# Antibody substitutions against a Nostoc DUF5082 protein

A glycine, with no side chain to cover its stretch of helix, lies between two arginines on the DUF5082 domain-containing protein from Nostoc. This patch and its surroundings are the target for an antibody Fv, made of heavy and light variable domains.

Target sequence: MTSIIISRLTNVDNIRNNRLRELEETQVDLDSVRTFLKFKKEFEIDKNEVKWKRYLEARKDYILCKRKLQDASIGSIAERLEKLNGDLESGIANLKKELAKLENTITVLQTIERVIGIVSRIVLLAR

Starting antibody: VH: QITLKESGPTLVKPTQTLTLTCTVSGFSLTGYRVHWIRQPPGKALEWLGVIYSTGGTDYNAAFMSRLTITKDNSKNQVVLTMNNMDPVDTATYYCARSNGFPKGLDYWGQGTLVTVSS VL: DIQMTQSPSSLSASVGDRVTITCKASQDIRMFLAWYQQKPGKAPKLLIYDASSRHTGVPDRFSGSGYGTDFTFTISSLQPEDIATYFCQQERGETYTFGQGTKLEIK

Predicted starting complex, target first:
């Protein structure tokens, strides 16, 4: 393997590790009692079962896609990660912001699901 | 002010290669991705492909054997090359910008009609 | 590829009417759906992204909803300038596919 190829894969793996760290930090707030209670209290008022189920599935899918990104071989995802790293970094930053505000639960769901969608695109073809 | 403009030939003979240039202004090709879309007269839009800010590409599988998208960041140009043109490829061809997935195509060129006939 | 099926294919309504157009995906696309307006001889214009988010400058009468496979686009009170063809587009797949369009006319 040439030193250019080794350097590229090392750089992309550093990118992956940075995104995984950000995903883990964000997961703390996503899984918090504060966030859970916001969605639960709204469900008790509006009885919106579709939104409630979306939220429960989004929590599960977030953990799953993060684990798939962590477990993938770097060579199998490198090109897709390079293409989509900007989207992922921005998506995580926006999710952190929306979880901190916790003002609009539809916006929070959309932001969670955007992150899931980006990570899934990076990892799905690698399986 | 963000603009995209398609330029190139309006008439191509069957079997010839089509080359279209999308010239962009008001944004950098290093920060945004550019898509090519076509619309046959009276028919639905067809997505052809995308070039990412990194220079990577994705293509519609139906066209990937004869389709190439390239760019020159310093010239603000994205180039579509499509080999072996056929009369069924007659369409208006658009370039369009995206500032991220999945946020839609927020700015489009005016389009250029390409007619493929003998 | 993910196929997008729009209905109806054409529609005639009066000014002030509520107009509803639907789009169905052949597989789950979560909320990764956009709606476009295209007037005759013009390029499409983005109205809605993420199924329900209005693009900057789009009037409040335009809205979108849905998740998964079934999506709805609504014009709450039809205006004369809303005569156009409307398209949905999915963004989850590797090929970004468009619906066949709905041609909207004023009675």
């Amino acid at each position: 393997m040439t030193s250019i190829i080794i350097s590229r894969l090392t750089n992309v793996d550093n990118i992956r590790n940075n995104r995984l760290r950000e995903l883990e930090e964000t997961q703390v707030d996503l899984d918090s009692v504060r966030t859970f209670l916001k969605f639960k209290k709204e469900f008790e008022i509006d009885k919106n079962e579709v939104k409630w189920k979306r939220y429960l599935e989004a929590r599960k899918d977030y953990i799953l896609c993060k684990r798939k990104l962590q477990d993938a071989s770097i060579g199998s995802i490198a090109e897709r990660l390079e293409k989509l790293n900007g989207d992922l970094e921005s998506g995580i930053a926006n999710l952190k912001k929306e979880l901190a505000k916790l003002e609009n639960t539809i916006t929070v769901l959309q932001t969670i699901e955007r992150v899931i969608g980006i990570v899934s695109r990076i990892v799905l073809l690698a399986r | 002010q963000i603009t995209l403009k398609e330029s190139g030939p309006t008439l191509v003979k069957p079997t010839q290669t089509l080359t279209l240039t999308c010239t962009v202004s008001g944004f950098s090709l290093t920060g945004y991705r550019v898509h090519w879309i076509r619309q046959p007269p009276g028919k639905a839009l067809e997505w052809l492909g995308v070039i990412y800010s990194t220079g990577g590409t994705d293509y519609n599988a139906a066209f990937m054997s004869r389709l190439t998208i390239t760019k020159d960041n310093s010239k603000n140009q994205v180039v579509l090359t499509m080999n072996n043109m056929d009369p069924v490829d007659t369409a208006t061809y658009y370039c369009a910008r995206s500032n991220g997935f999945p946020k839609g195509l927020d700015y489009w060129g005016q389009g250029t009609l390409v007619t493929v006939s003998s | 590829d993910i196929q997008m099926t729009q209905s109806p294919s054409s529609l005639s309504a009066s000014v002030g009417d509520r107009v509803t157009i639907t789009c169905k995906a052949s597989q789950d696309i979560r909320m990764f759906l956009a709606w476009y307006q295209q007037k005759p001889g013009k390029a499409p214009k983005l109205l809605i992204y993420d199924a329900s988010s209005r693009h900057t400058g789009v009037p409040d009468r335009f809205s979108g909803s849905g998740y998964g496979t079934d999506f709805t686009f609504t014009i709450s009170s039809l205006q004369p300038e809303d005569i156009a063809t409307y398209f949905c587009q999915q963004e989850r797949g590797e090929t970004y596919t468009f619906g066949q369009g709905t041609k909207l006319e004023i009675k």

All structures and binding changes here are computed predictions, not laboratory measurements. Numbering is sequential along each chain rather than following an antibody scheme. Antibody residues are marked heavy or light, and all others belong to the target.

The glycine is G117, and the arginines are R114 and R121. Both antibody chains meet this helix, while the heavy chain also reaches K83 and D87. Each trial modifies the reference, meaning the best design so far, and is compared with it.

Trial 1. What word describes the binding consequence of heavy F101V? Prediction: Decline, and a steep one. In CDR-H3, the phenylalanine rests against G117, I118 and R121 while its backbone hydrogen-bonds to D87. With valine, the antibody cannot be placed reliably. A short, branched side chain probably cannot fill the space over the glycine. The starting design remains the reference.

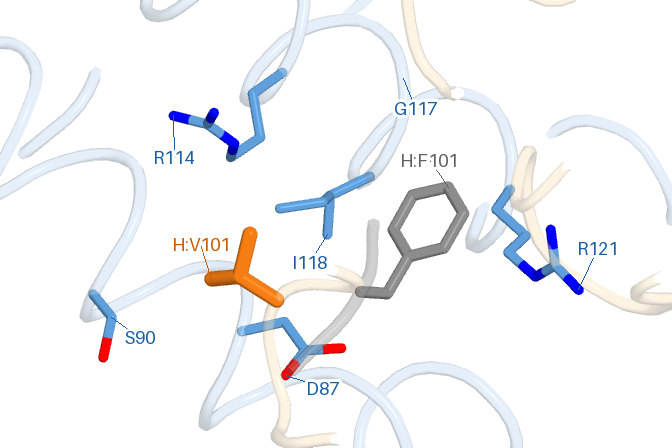
Heavy F101V laid onto the reference pose, with the old side chain gray, the new one orange and target residues, including G117, I118 and R121, blue. Here and below, any dashes link polar atoms that lie close in one sampled model; the text goes by what most predictions agree on, which may be fewer bonds.

Trial 2. How would heavy Y52G with light D50E change engagement with the target? Prediction: It weakens engagement greatly. The CDR-H2 tyrosine lies against K83, and the CDR-L2 aspartate makes a salt bridge with R114 and a backbone hydrogen bond to Q110. The variant has no dependable pose. Losing the ring or lengthening the acid could be responsible, and neither substitution is kept.

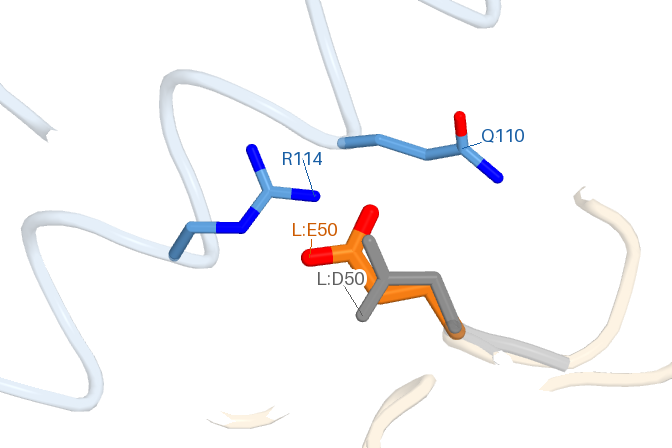
Light D50E laid onto the reference pose, beside target Q110 and R114.

Trial 3. Is light R92L likely to harm binding? Prediction: No, it is likely very beneficial. The CDR-L3 arginine only grazes R121, and leucine grazes G117 and R121. Elsewhere, heavy K103 replaces heavy P102 against R114, and light D50 and light S52 lose hydrogen bonds to Q110. These contacts do not explain the gain, though removing a positive charge near R121 may ease repulsion. This variant becomes the reference.

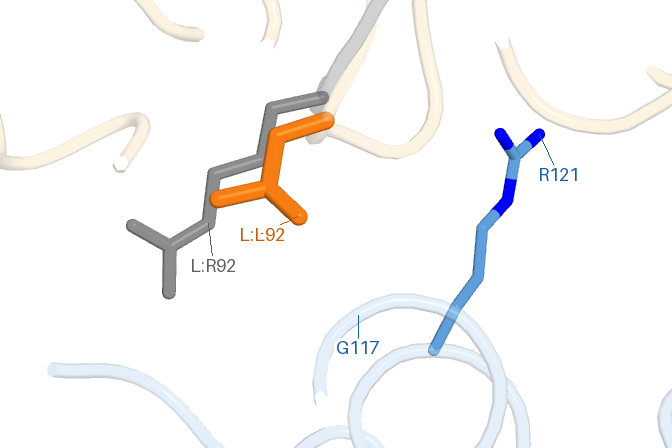
Light R92L beside target G117 and R121.

Trial 4. Does light M31N improve binding? Prediction: No, it makes binding much worse. The CDR-L1 methionine lies along Q110, E113 and R114, whereas the asparagine variant has no trustworthy placement. A shorter, polar side chain probably makes a poor partner for the hydrocarbon portions of those residues. Methionine stays.

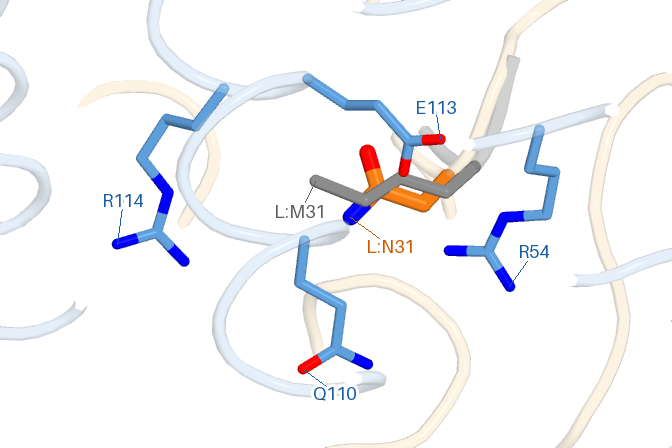
Light M31N among target R54, Q110, E113 and R114.

Trial 5. What does heavy S53D mean for binding? Prediction: Improvement. The CDR-H2 serine has no consistent target contact, and aspartate just reaches K83. No salt bridge appears, but longer-range attraction to the lysine is a plausible explanation. The substitution joins the reference.

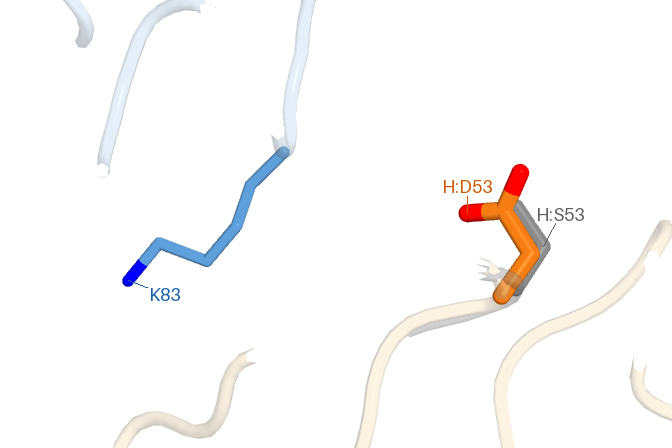
Heavy S53D near target K83.

Trial 6. How would light Y96F affect engagement? Prediction: It leaves engagement essentially unchanged. This CDR-L3 tyrosine leans on R121 and hydrogen-bonds to it. Phenylalanine keeps the packing without the bond, suggesting that the hydroxyl adds little. The reference keeps tyrosine.

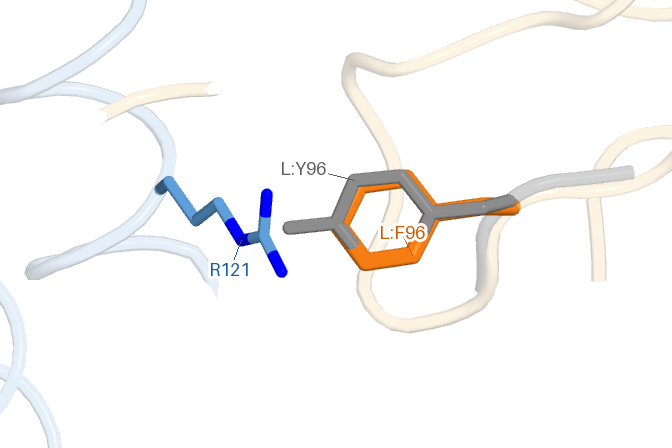
Light Y96F beside target R121.

Trial 7. Is light F32L likely to be harmful to binding? Prediction: Yes, likely very harmful. In the reference, this CDR-L1 ring covers R114 and G117. With leucine, no reliable arrangement of the complex emerges. Hydrophobicity alone seems insufficient, perhaps because a flat ring fits better over the exposed helix backbone. Phenylalanine stays.

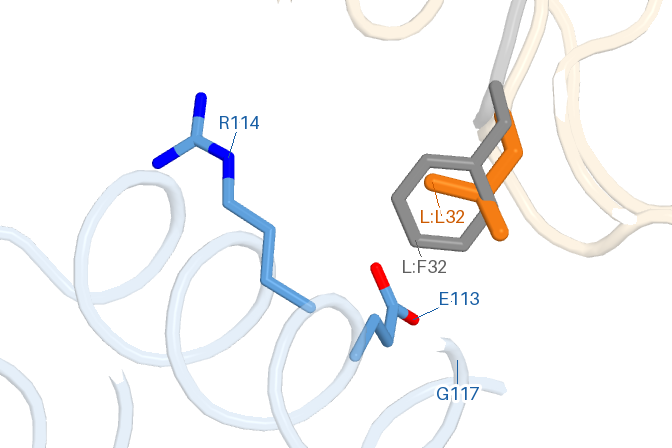
Light F32L with target E113, R114 and G117.

Trial 8. Do heavy T54N and heavy P102G together improve binding? Prediction: Yes. In CDR-H2, threonine only brushes E82 and K83, while asparagine hydrogen-bonds to the E82 backbone. In CDR-H3, proline's backbone hydrogen bond to R114 gives way to a faint contact from glycine. Light Y96 also loses its bond to R121. Either the new bond or a more flexible loop could help, and this trial cannot separate them. Both substitutions enter the reference.

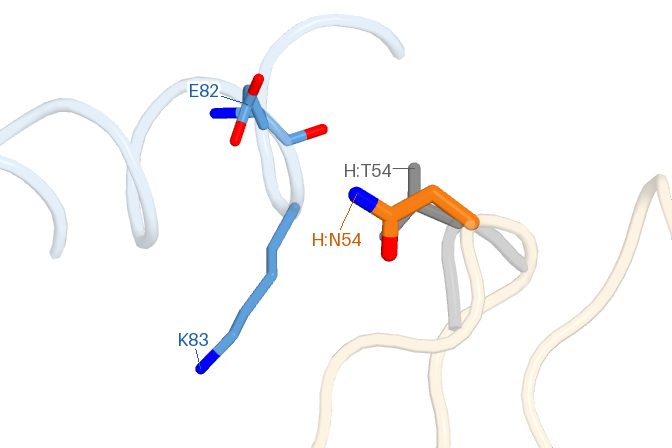
Heavy T54N beside target E82 and K83.

Trial 9. What is the binding consequence of light Y96L? Prediction: None. The tyrosine now only skims R121, and leucine has no steady contact, while light E91 gains a backbone hydrogen bond to that arginine. The ring appears dispensable here. The reference is unchanged.

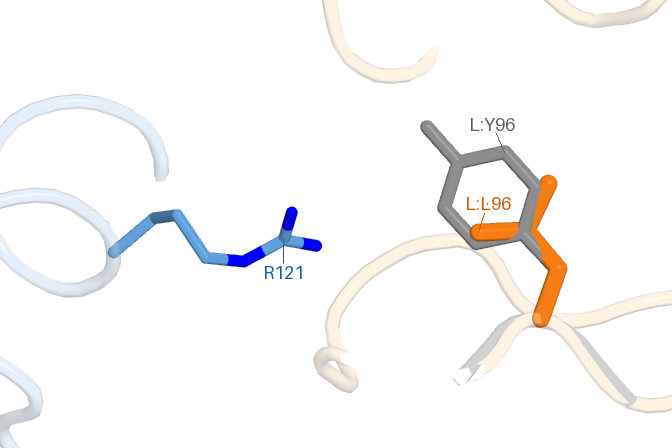
Light Y96L near target R121.

Trial 10. How would heavy Y52D change engagement? Prediction: It weakens engagement sharply. Tyrosine presses against K83, but aspartate hardly reaches it. Heavy N54 loses its bond to E82, and packing is lost between heavy F101 and G117 and between light M31 and Q110. New contacts, including a light E94 salt bridge with R121, do not compensate. This position seems to need the ring's bulk more than a complementary charge, so tyrosine stays.

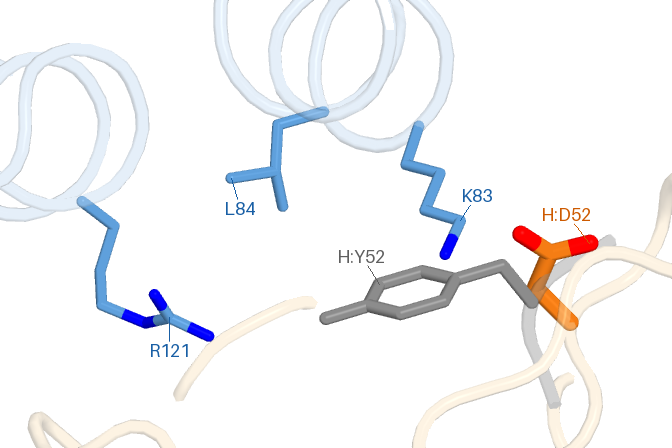
Heavy Y52D with target K83, L84 and R121.

Trial 11. Is heavy D53K with heavy F101D likely to harm binding? Prediction: Yes, likely severely. Lysine trades a faint K83 contact for a salt bridge with D87. Aspartate at heavy 101 keeps a backbone hydrogen bond to R114 but loses the one to D87, along with the ring's packing against D87, G117, I118 and R121. Trial 1 makes the missing ring the likelier cause, although the charge reversal may contribute. Both substitutions are dropped.

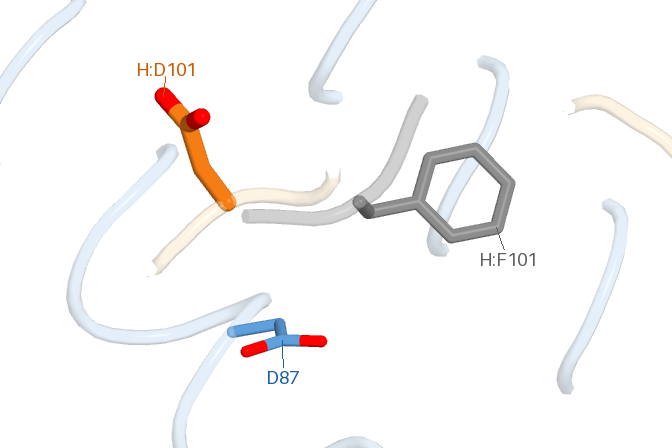
Heavy F101D near target D87, with the reference antibody laid onto the variant's pose.

Trial 12. Does heavy N54T improve binding? Prediction: No, it is roughly neutral. Restoring threonine exchanges the hydrogen bond to the E82 backbone for glancing contacts with E82 and K83. Since heavy G102 is still present, this suggests that the glycine supplies much of the gain in trial 8. The reference retains asparagine.

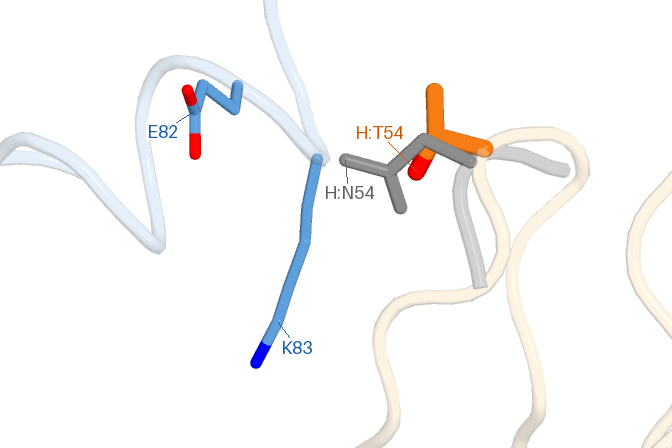
Heavy N54T beside target E82 and K83.

Trial 13. What verdict sums up the binding effect of heavy D58Y with light Y96D? Prediction: None. In CDR-H2, a salt bridge with K83 gives way to tyrosine packing against the same lysine. Light 96 loses its marginal contact with R121, and light R30 gains a salt bridge with E113. Both positions look tolerant, though opposing effects could cancel. Neither substitution is carried forward.

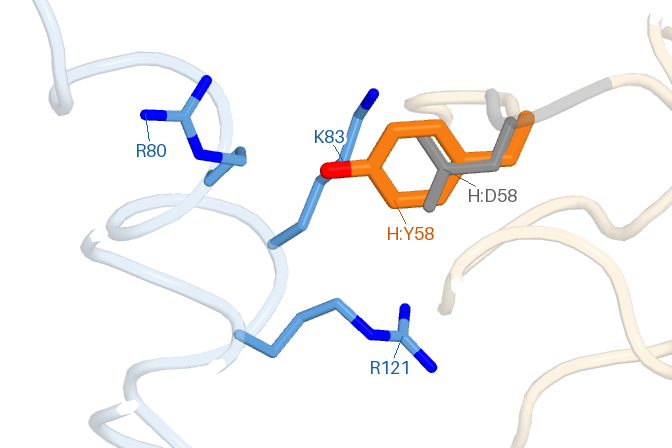
Heavy D58Y with target R80, K83 and R121.

Trial 14. How would heavy N54S alter engagement? Prediction: It leaves engagement about the same. Serine brushes E82 and K83 without asparagine's hydrogen bond, while light R30 settles against I116 and light L92 against G117. As with threonine, the bond to E82 appears optional. The reference stands.

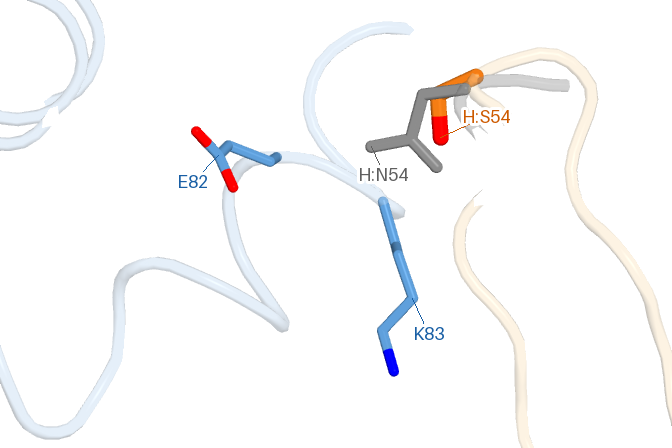
Heavy N54S beside target E82 and K83.

Trial 15. Is heavy K103E with light M31W likely to hurt binding? Prediction: Yes, likely a great deal. The CDR-H3 lysine lies against R114 despite their like charges, whereas glutamate scarcely meets it. Tryptophan keeps methionine's contacts with Q110 and E113 but not R114, and framework residue light Y67 loses its packing and hydrogen bond with E113. The bulky ring may disturb this patch, but either substitution could be at fault. Neither is kept.

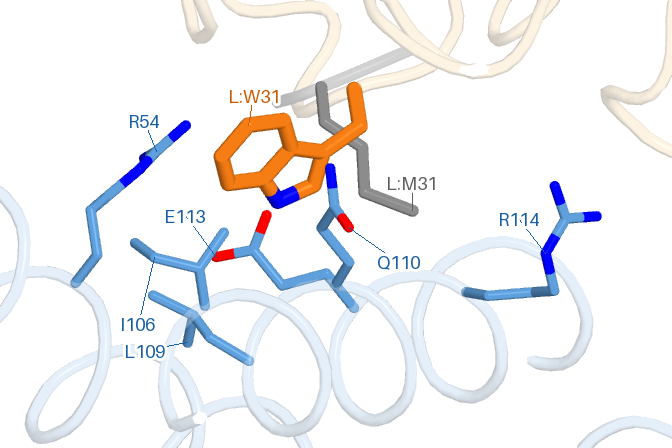
Light M31W among target residues including Q110, E113 and R114.

Trial 16. Does light D50Q improve binding? Prediction: No, it is roughly neutral. Aspartate's salt bridge with R114 disappears, glutamine makes a backbone hydrogen bond to Q110, and light R30 forms a salt bridge with E113. The new contacts may offset the loss, or the original bridge may contribute little. Aspartate stays.

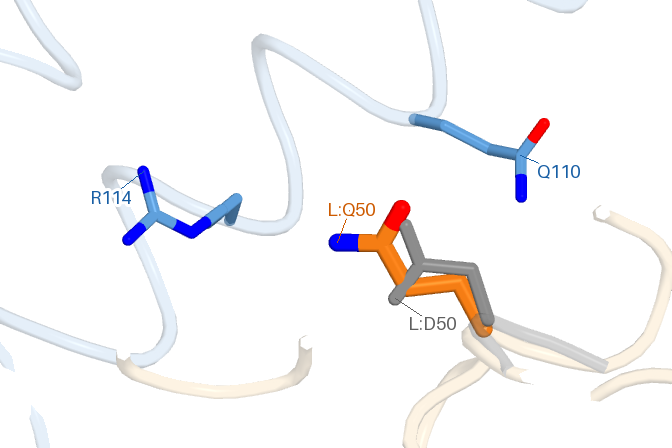
Light D50Q beside target Q110 and R114.

The best design overall is the reference established in trial 8. It carries light R92L and heavy S53D, T54N and P102G, has a confidently modelled interface, and is predicted to bind far better than the start.

Final antibody: VH: QITLKESGPTLVKPTQTLTLTCTVSGFSLTGYRVHWIRQPPGKALEWLGVIYDNGGTDYNAAFMSRLTITKDNSKNQVVLTMNNMDPVDTATYYCARSNGFGKGLDYWGQGTLVTVSS VL: DIQMTQSPSSLSASVGDRVTITCKASQDIRMFLAWYQQKPGKAPKLLIYDASSRHTGVPDRFSGSGYGTDFTFTISSLQPEDIATYFCQQELGETYTFGQGTKLEIK

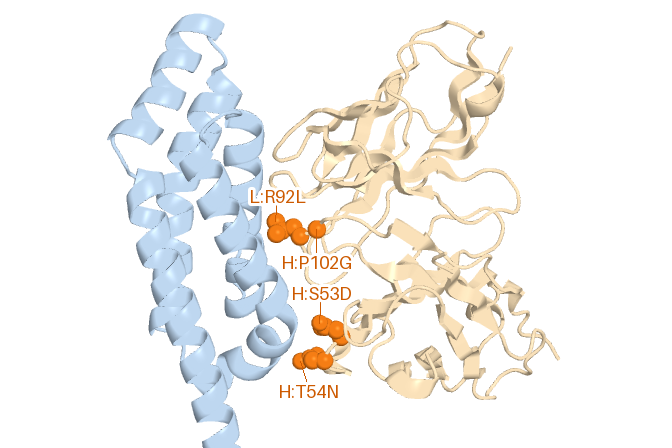
The final complex, with the target pale blue, the antibody pale orange and side chains that differ from the start shown as orange spheres.

What does this target want from a binder? The predictions favor close packing along the helix from Q110 to R121, with phenylalanines at heavy 101 and light 32 over G117 and a flexible, hydrophobic methionine at light 31. Near K83, they favor tyrosine at heavy 52 and aspartate at heavy 53. They also prefer leucine to arginine at light 92, beside R121, and probably glycine to proline at heavy 102.

Several polar contacts look negotiable. Heavy 54 accepts different small polar residues, light 96 does without its ring, light 50 tolerates glutamine, and heavy 58 may take tyrosine. The predictions argue against shrinking the rings at heavy 52, heavy 101 or light 32, putting a short polar residue at light 31, or giving up established packing merely to place an acid near a target lysine or arginine.